Scientist: This site on a bacterial PilZ domain-containing protein mixes exposed hydrophobic strand residues with charges of both signs. How can an antibody Fv cover the first while accommodating the second?

Target: MFSGSDDRQLRIKDRTLAILDLAIPFHIIQLSRDGLVFRYVGNEQWFKNPDRLDVVYEGINLKNLPVHSVADYRIPTDMVRTRHHCVIFRHLSPAQTGQLDQLLGLCAR

Starting Fv: VH: QVQLVQSGAEVKKPGSSVKVSCKASGGTFRYSPRSWVRQAPGQGLEWMGGIIPAFGVTNYAQKFQGRVTITADESTSTAYMELSSLRSEDTAVYYCARIFDVDSGMDFWGQGTLVTVSS VL: DIQMTQSPSSLSASVGDRVTITCRASQSISNYLNWYQQKPGKAPKLLIYAAKSLESGVPSRFSGSGSGTDFTLTISSLQPEDFATYYCQQSDDYPFTFGQGTKVEIK

Predicted complex (target, then binder):
Amino acid sequence: MFSGSDDRQLRIKDRTLAILDLAIPFHIIQLSRDGLVFRYVGNEQWFKNPDRLDVVYEGINLKNLPVHSVADYRIPTDMVRTRHHCVIFRHLSPAQTGQLDQLLGLCAR
Amino acid sequence: QVQLVQSGAEVKKPGSSVKVSCKASGGTFRYSPRSWVRQAPGQGLEWMGGIIPAFGVTNYAQKFQGRVTITADESTSTAYMELSSLRSEDTAVYYCARIFDVDSGMDFWGQGTLVTVSS
Amino acid sequence: DIQMTQSPSSLSASVGDRVTITCRASQSISNYLNWYQQKPGKAPKLLIYAAKSLESGVPSRFSGSGSGTDFTLTISSLQPEDFATYYCQQSDDYPFTFGQGTKVEIK
Repeated sequence: MFSGSDDRQLRIKDRTLAILDLAIPFHIIQLSRDGLVFRYVGNEQWFKNPDRLDVVYEGINLKNLPVHSVADYRIPTDMVRTRHHCVIFRHLSPAQTGQLDQLLGLCAR
Repeated sequence: QVQLVQSGAEVKKPGSSVKVSCKASGGTFRYSPRSWVRQAPGQGLEWMGGIIPAFGVTNYAQKFQGRVTITADESTSTAYMELSSLRSEDTAVYYCARIFDVDSGMDFWGQGTLVTVSS
Repeated sequence: DIQMTQSPSSLSASVGDRVTITCRASQSISNYLNWYQQKPGKAPKLLIYAAKSLESGVPSRFSGSGSGTDFTLTISSLQPEDFATYYCQQSDDYPFTFGQGTKVEIK
């Protein structure tokens, strides 16, 4: 049974949240208290998994969030070679958790 | 230690459905992908699909698309696989397995559940 | 779908022999290749992940090599407990796919 009513994802619209691996932004397509999913273009899995990333949305800048990569998969129906990369947040500070909650509240509007 | 315990063997008629459970203990259920793999008698291993519980993301092999539904219940740390419109060629042992992260294989497996489809 | 082709389908060997099993992917899968051992009536057991990394608790006589499309599992000195069926599996892209298996039997 898929729990389609849980709060694990907010569908992110074209007002792009960027993930910076130092300088490279990616579209975030899911964001929750547990982690995020972003998309990128590639034929193979992204072979350098991030340990940290930034999330930027409408003036909120969550810097240096610790993450761990748990899945990477191709979108089989995409005409462009698009992949999804799933990370979970590791040990967030209370400040980071608070900022994440604030950002999640804005994305839900 | 991580342990995956599956529901017991089932005998089903063609056209019916089966739902196999996989209860996890000794690890972090929500963050690790879960996969379902089957093996027909005398045959090799066949990946059916999986779920990433933290994101509700499911992926299914095209062969099973439309017949398989994979779900997870975090409150009981249990993953489920339901296969509908059963046929005799669906007779197999069904395994659940855990994947730790993107760099890992399936490091823990359930004991398997025999599903027999016969008229 | 990425097809995985194992060779050989079966082999006969004696204790102490060096055994080599190959696996070929229909497209590059980088190093996202796993090896499993399965004994009759049992679930598969992970031996090697990421093409070359030995899973915890697996004897050092097992090794993996390769990248891209061509991969090899080697058992340097076959032991009585190694008679089993071996599967490769790619984890680069969904659906994950297995090779057809290689049965290693006593000569």

Colleague: Every structure and binding outcome here is computed, not measured. Numbering runs sequentially along each chain. HC and LC mark the antibody's heavy and light chains, and unmarked residues are the target's.

Scientist: What does HC Phe100Asn/Val102His do?

Colleague: It scores far below the start, with no reliable pose. In CDR-H3, HC Val102 originally pairs backbones with Ser69 and packs against Val70 and Ala71, while HC Phe100 grazes His68. Polar replacements may suit this strand poorly.

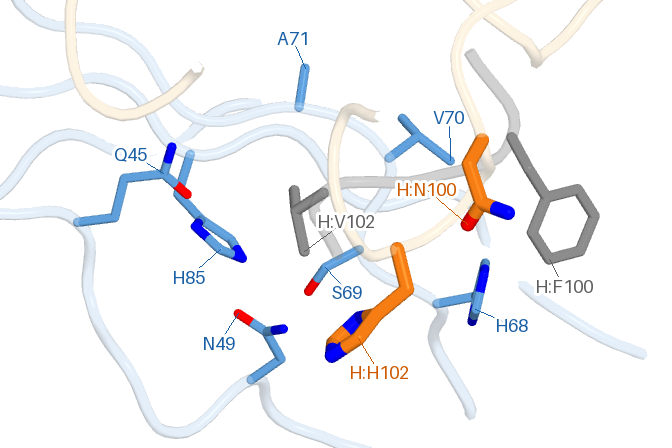
HC Phe100Asn/Val102His overlaid on the earlier pose near His68 and Val70, with old side chains gray, new ones orange and target residues blue. Throughout, dashed lines are the polar contacts of just the one model drawn; only those that persist from model to model count as bonds in the text.

Scientist: And HC Phe55Val/LC Tyr32Thr?

Colleague: The modelled interface deteriorates sharply, leaving no dependable pose. HC Phe55, in CDR-H2, normally covers Gly35, Leu36, Val37, Cys86 and Ile88, and LC Tyr32, in CDR-L1, rests against Gln45. The shorter replacements may not reach.

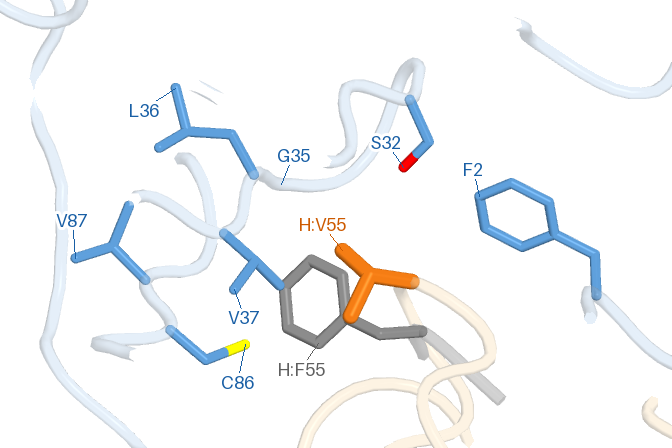
HC Phe55Val near Leu36, Val37 and Cys86.

Scientist: What about HC Arg30Gln/LC Ser28Ala?

Colleague: Predicted binding is essentially unchanged, so the start stays. These CDR1 mutations remove the HC salt bridge to Asp34 and the LC hydrogen bond to Glu44, suggesting both are dispensable.

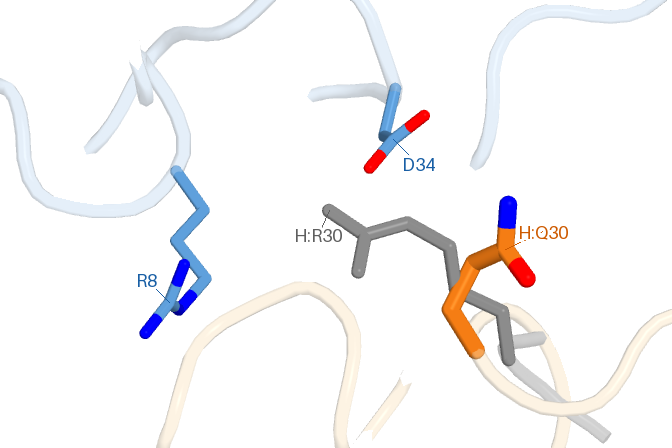
HC Arg30Gln near Arg8 and Asp34.

Scientist: How does HC Phe55Trp/Asp103Asn fare?

Colleague: It is a poorer predicted binder. Tryptophan hydrogen-bonds to Gln30 but leaves Gly35, Leu36 and Ile88, perhaps too bulky to sit there. HC Asn103 also loses the aspartate's hydrogen bond to Asn49.

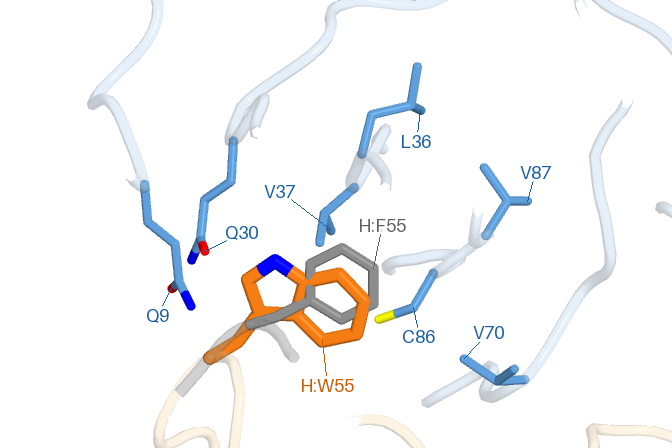
HC Phe55Trp near Gln9, Gln30 and Val37.

Scientist: And HC Phe55Leu/Asp101Ser?

Colleague: The modelled interface improves, making this the best design so far. Leucine retains Gly35 and Ile88, while its backbone hydrogen-bonds to Gln9 and Gln30. Serine gives up a hydrogen bond to His68. HC Ile52 gains packing on Val70 and Cys86, so the loop may settle better, though neither mutation alone can be credited.

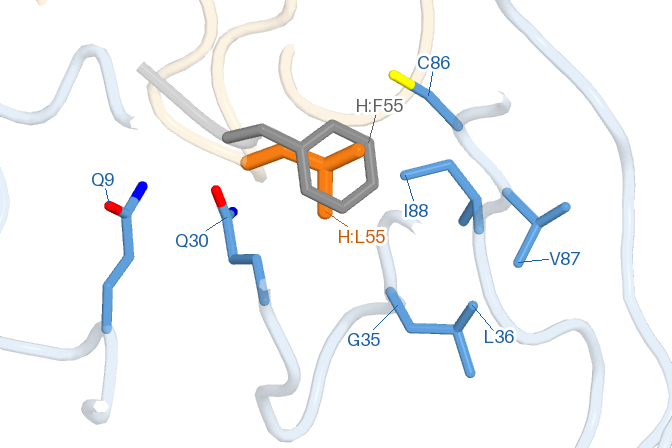
HC Phe55Leu near Gln9, Gln30 and Ile88.

Scientist: Building on that, LC Tyr32His/Tyr94Leu?

Colleague: It is predicted to bind far worse, and its pose is uncertain. LC Tyr32 has been hydrogen-bonding to Gln45 and the Phe47 backbone, and LC Tyr94, in CDR-L3, lying against Tyr73. Either loss could matter.

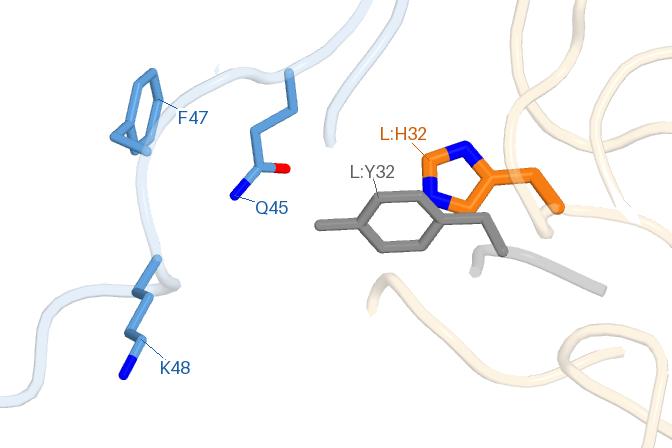
LC Tyr32His near Gln45 and Phe47.

Scientist: What happens with HC Val57Leu/LC Asp92Ser?

Colleague: This scores below the best design so far. HC Leu57 only brushes Tyr73, where valine packs. LC Ser92 keeps the backbone bond to Arg83 but loses Glu44 and Gln45, so both chains appear to loosen.

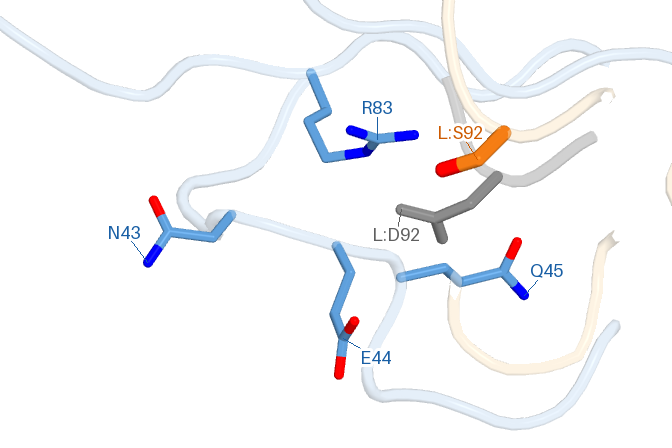
LC Asp92Ser near Glu44, Gln45 and Arg83.

Scientist: And HC Leu55Thr/LC Ser28Lys?

Colleague: The pair is predicted to impair binding severely, and no trustworthy pose emerges. Threonine, like valine, is short and branches near the backbone, which may spoil leucine's fit against Gly35 and Ile88. Lysine replaces the serine bonded to Glu44 and could also contribute.

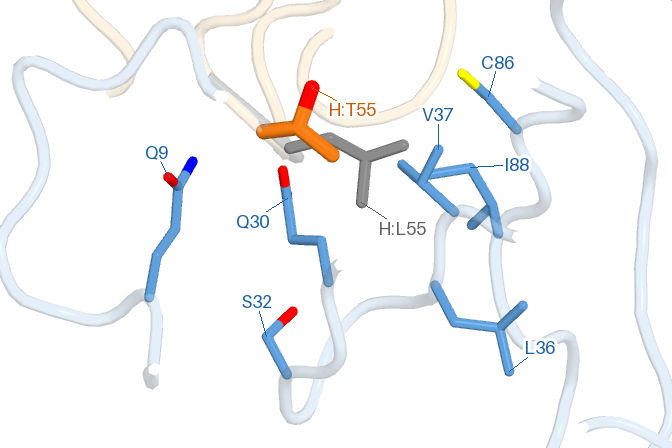
HC Leu55Thr overlaid on the earlier pose near Val37, Cys86 and Ile88.

Scientist: How about HC Tyr31Glu/LC Glu55Gln?

Colleague: It is a better predicted binder and is carried forward. In CDR-H1, glutamate trades tyrosine's packing on Asp34 for a salt bridge with Arg90, still touching Ile88. That charge pairing is the likelier cause, since LC position 55 makes no lasting contact either way, but the two are not separated.

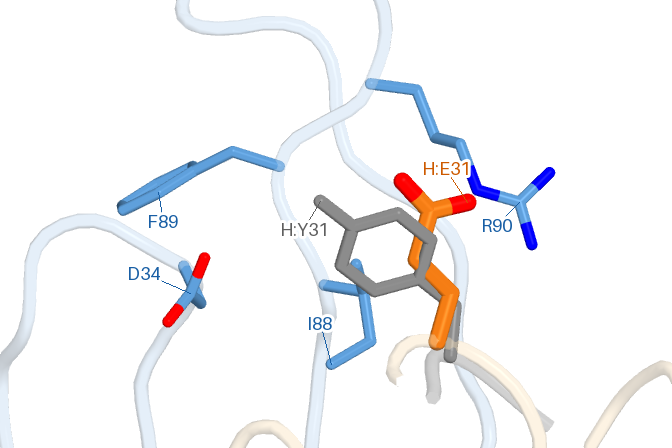
HC Tyr31Glu near Asp34, Ile88 and Arg90.

Scientist: What does LC Asp92Leu do?

Colleague: It is predicted to improve binding, giving a new best design so far. The backbone bond to Arg83 persists, and leucine packs against Glu44, a contact aspartate has lost by this stage. Removing a negative charge near Glu44 may help, but serine does that too, so the added packing plausibly matters.

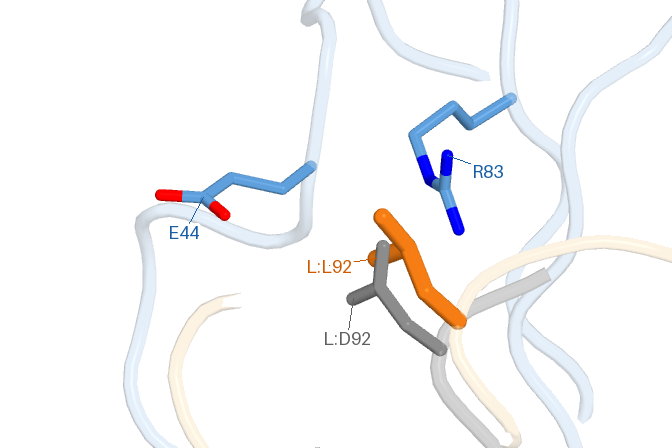
LC Asp92Leu near Glu44 and Arg83.

Scientist: And HC Thr28Ser/LC Tyr94Lys?

Colleague: That variant scores far below the best design so far. HC position 28 stays off the target, and lysine still packs against Tyr73. The contacts don't explain the drop, though a flexible cation may substitute poorly for a ring.

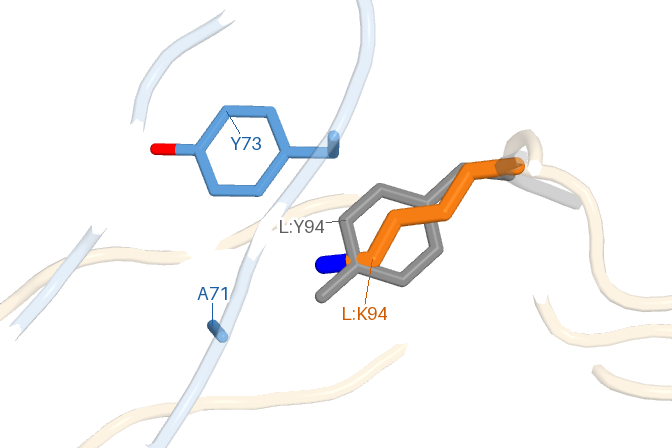
LC Tyr94Lys near Ala71 and Tyr73.

Scientist: What about HC Gly56Leu/LC Asp93Tyr?

Colleague: The modelled interface deteriorates. Leucine reaches Asp6 where glycine only skims Gln9, and tyrosine exchanges the Arg83 salt bridge for packing on Arg74. The pose shifts and contacts with Val70 and Cys86 disappear, perhaps because of the added bulk.

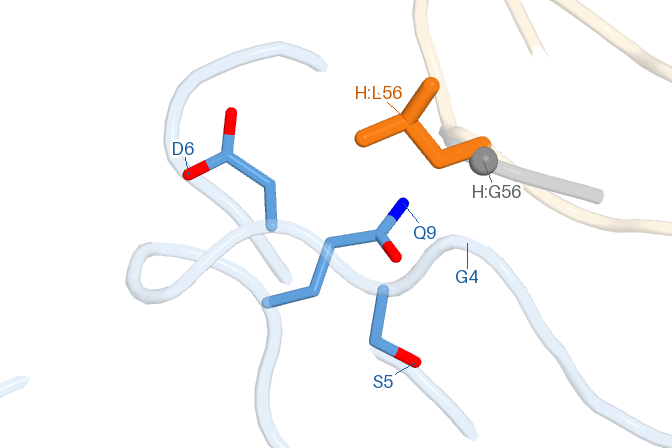
HC Gly56Leu near Asp6 and Gln9.

Scientist: And LC Ile29Val?

Colleague: It scores about level and is not kept. Neither side chain at this CDR-L1 position steadily touches the target.

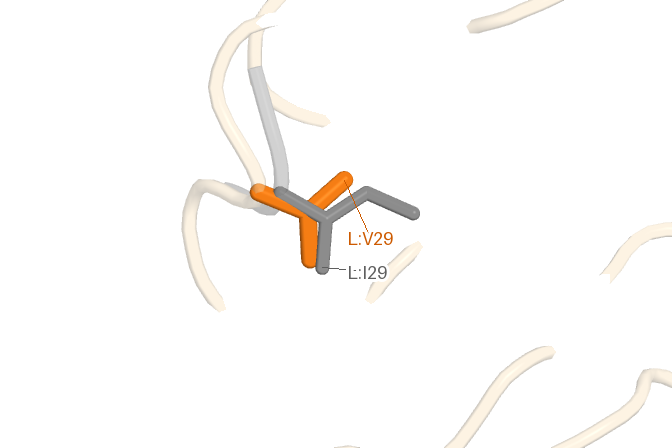
LC Ile29Val, with no target residue close enough to draw.

Scientist: How does HC Pro33Glu/LC Ile29Val compare?

Colleague: Predicted binding hardly changes, so neither is adopted. Glutamate only grazes Val70, where proline packs, while HC Val57 gains Tyr73. Since LC Ile29Val alone is neutral, proline seems replaceable.

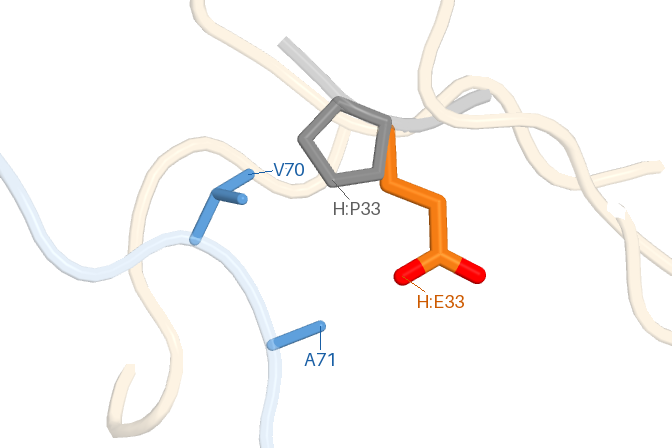
HC Pro33Glu near Val70 and Ala71.

Scientist: What about HC Ser101Thr/Val102Trp?

Colleague: It is predicted to bind worse. Threonine adds a hydrogen bond to His68, and tryptophan keeps valine's strand contacts while bonding to Gln45 and Asn49. Those gains don't account for the result, though crowding might.

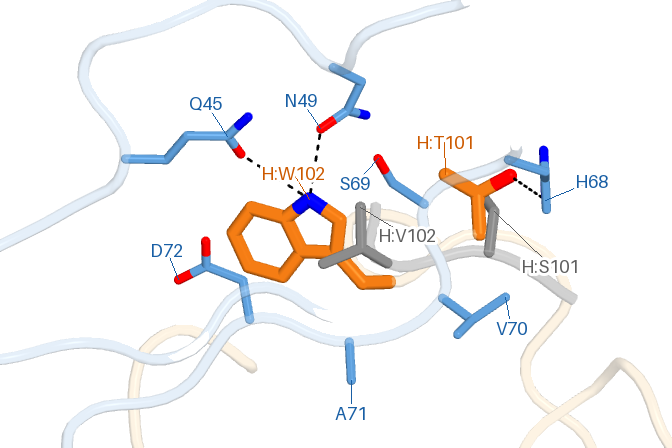
HC Ser101Thr/Val102Trp near Gln45, Asn49, His68 and Ser69.

Scientist: And HC Pro53Leu/LC Tyr94Ser?

Colleague: This is a poorer predicted binder. Serine abandons Tyr73, presumably being too short. In CDR-H2, HC Leu53 gains a backbone bond to Gln9 that proline lacks, but HC Leu55 loses its own.

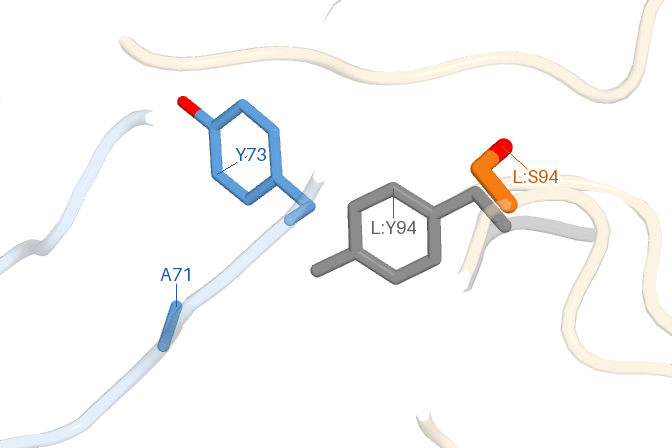
LC Tyr94Ser near Ala71 and Tyr73.

Scientist: What does HC Pro33Phe/Ile52Met do?

Colleague: It is predicted to impair binding. Methionine keeps isoleucine's contacts with Val70 and Cys86, but phenylalanine makes less contact with Val70 than proline, and HC Glu31 leaves Ile88. The ring may displace CDR-H1, or methionine's flexibility may be costly.

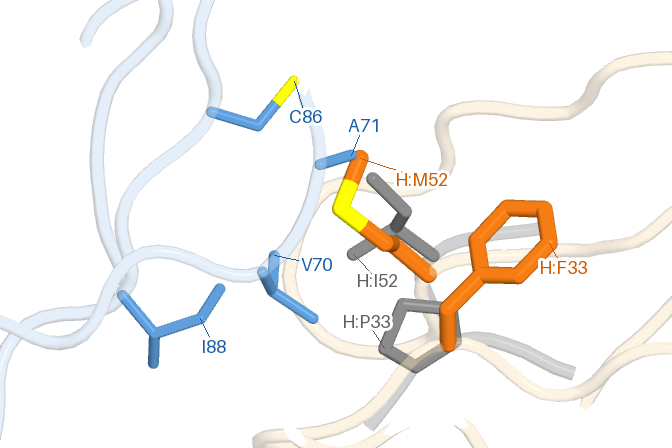
HC Pro33Phe/Ile52Met near Val70, Cys86 and Ile88.

Scientist: And LC Tyr94Lys by itself?

Colleague: The modelled interface deteriorates badly, so this mutation suffices to explain the drop seen alongside HC Thr28Ser. Here lysine only brushes Tyr73 and Arg74. It probably loses aromatic packing while bringing positive charge near an arginine.

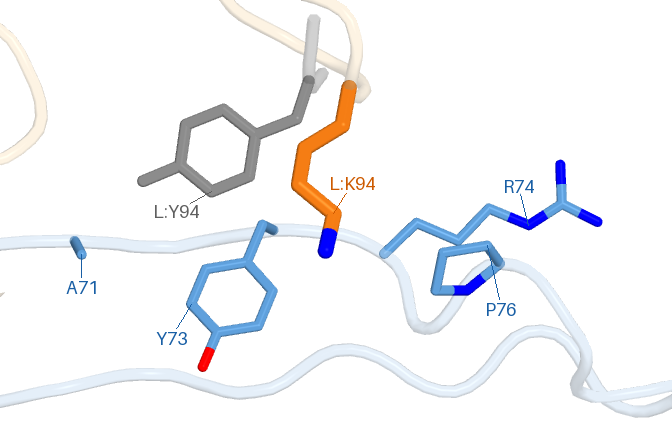
LC Tyr94Lys near Tyr73 and Arg74.

Scientist: Which design is best overall?

Colleague: The one carrying HC Tyr31Glu/Phe55Leu/Asp101Ser and LC Glu55Gln/Asp92Leu. It is predicted to bind far better than the start, with a confidently modelled interface.

Its sequences: VH: QVQLVQSGAEVKKPGSSVKVSCKASGGTFRESPRSWVRQAPGQGLEWMGGIIPALGVTNYAQKFQGRVTITADESTSTAYMELSSLRSEDTAVYYCARIFSVDSGMDFWGQGTLVTVSS VL: DIQMTQSPSSLSASVGDRVTITCRASQSISNYLNWYQQKPGKAPKLLIYAAKSLQSGVPSRFSGSGSGTDFTLTISSLQPEDFATYYCQQSLDYPFTFGQGTKVEIK

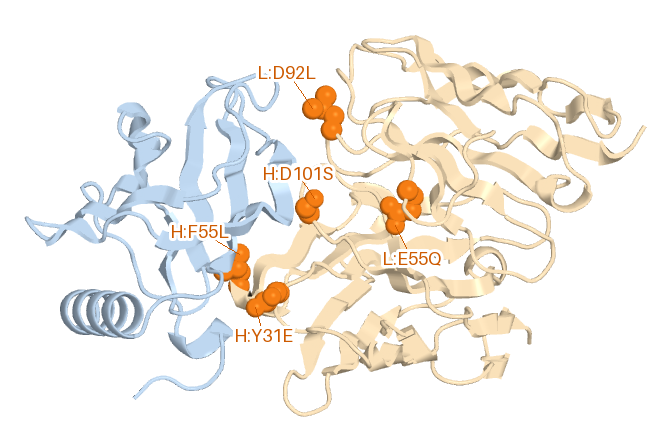
The whole final complex, with the target pale blue, the binder pale orange and side chains differing from the start as orange spheres.

Scientist: So what does this target want?

Colleague: The predictions favor moderately sized hydrophobic side chains on its strands: HC Leu55 against Gly35, Cys86 and Ile88, HC Ile52 against Val70, and HC Val102 pairing backbones with Ser69. They also favor acids facing its arginines, HC Glu31 at Arg90 and LC Asp93 at Arg83. The clearest single-position preferences are LC Leu92 beside Glu44 and LC Tyr94 against Tyr73.

Avoid lysine at LC 94. On weaker evidence from paired mutations, also avoid valine, threonine or tryptophan at HC 55, histidine or tryptophan at HC 102, and replacing LC Tyr32. Extra contacts alone do not make a better predicted binder.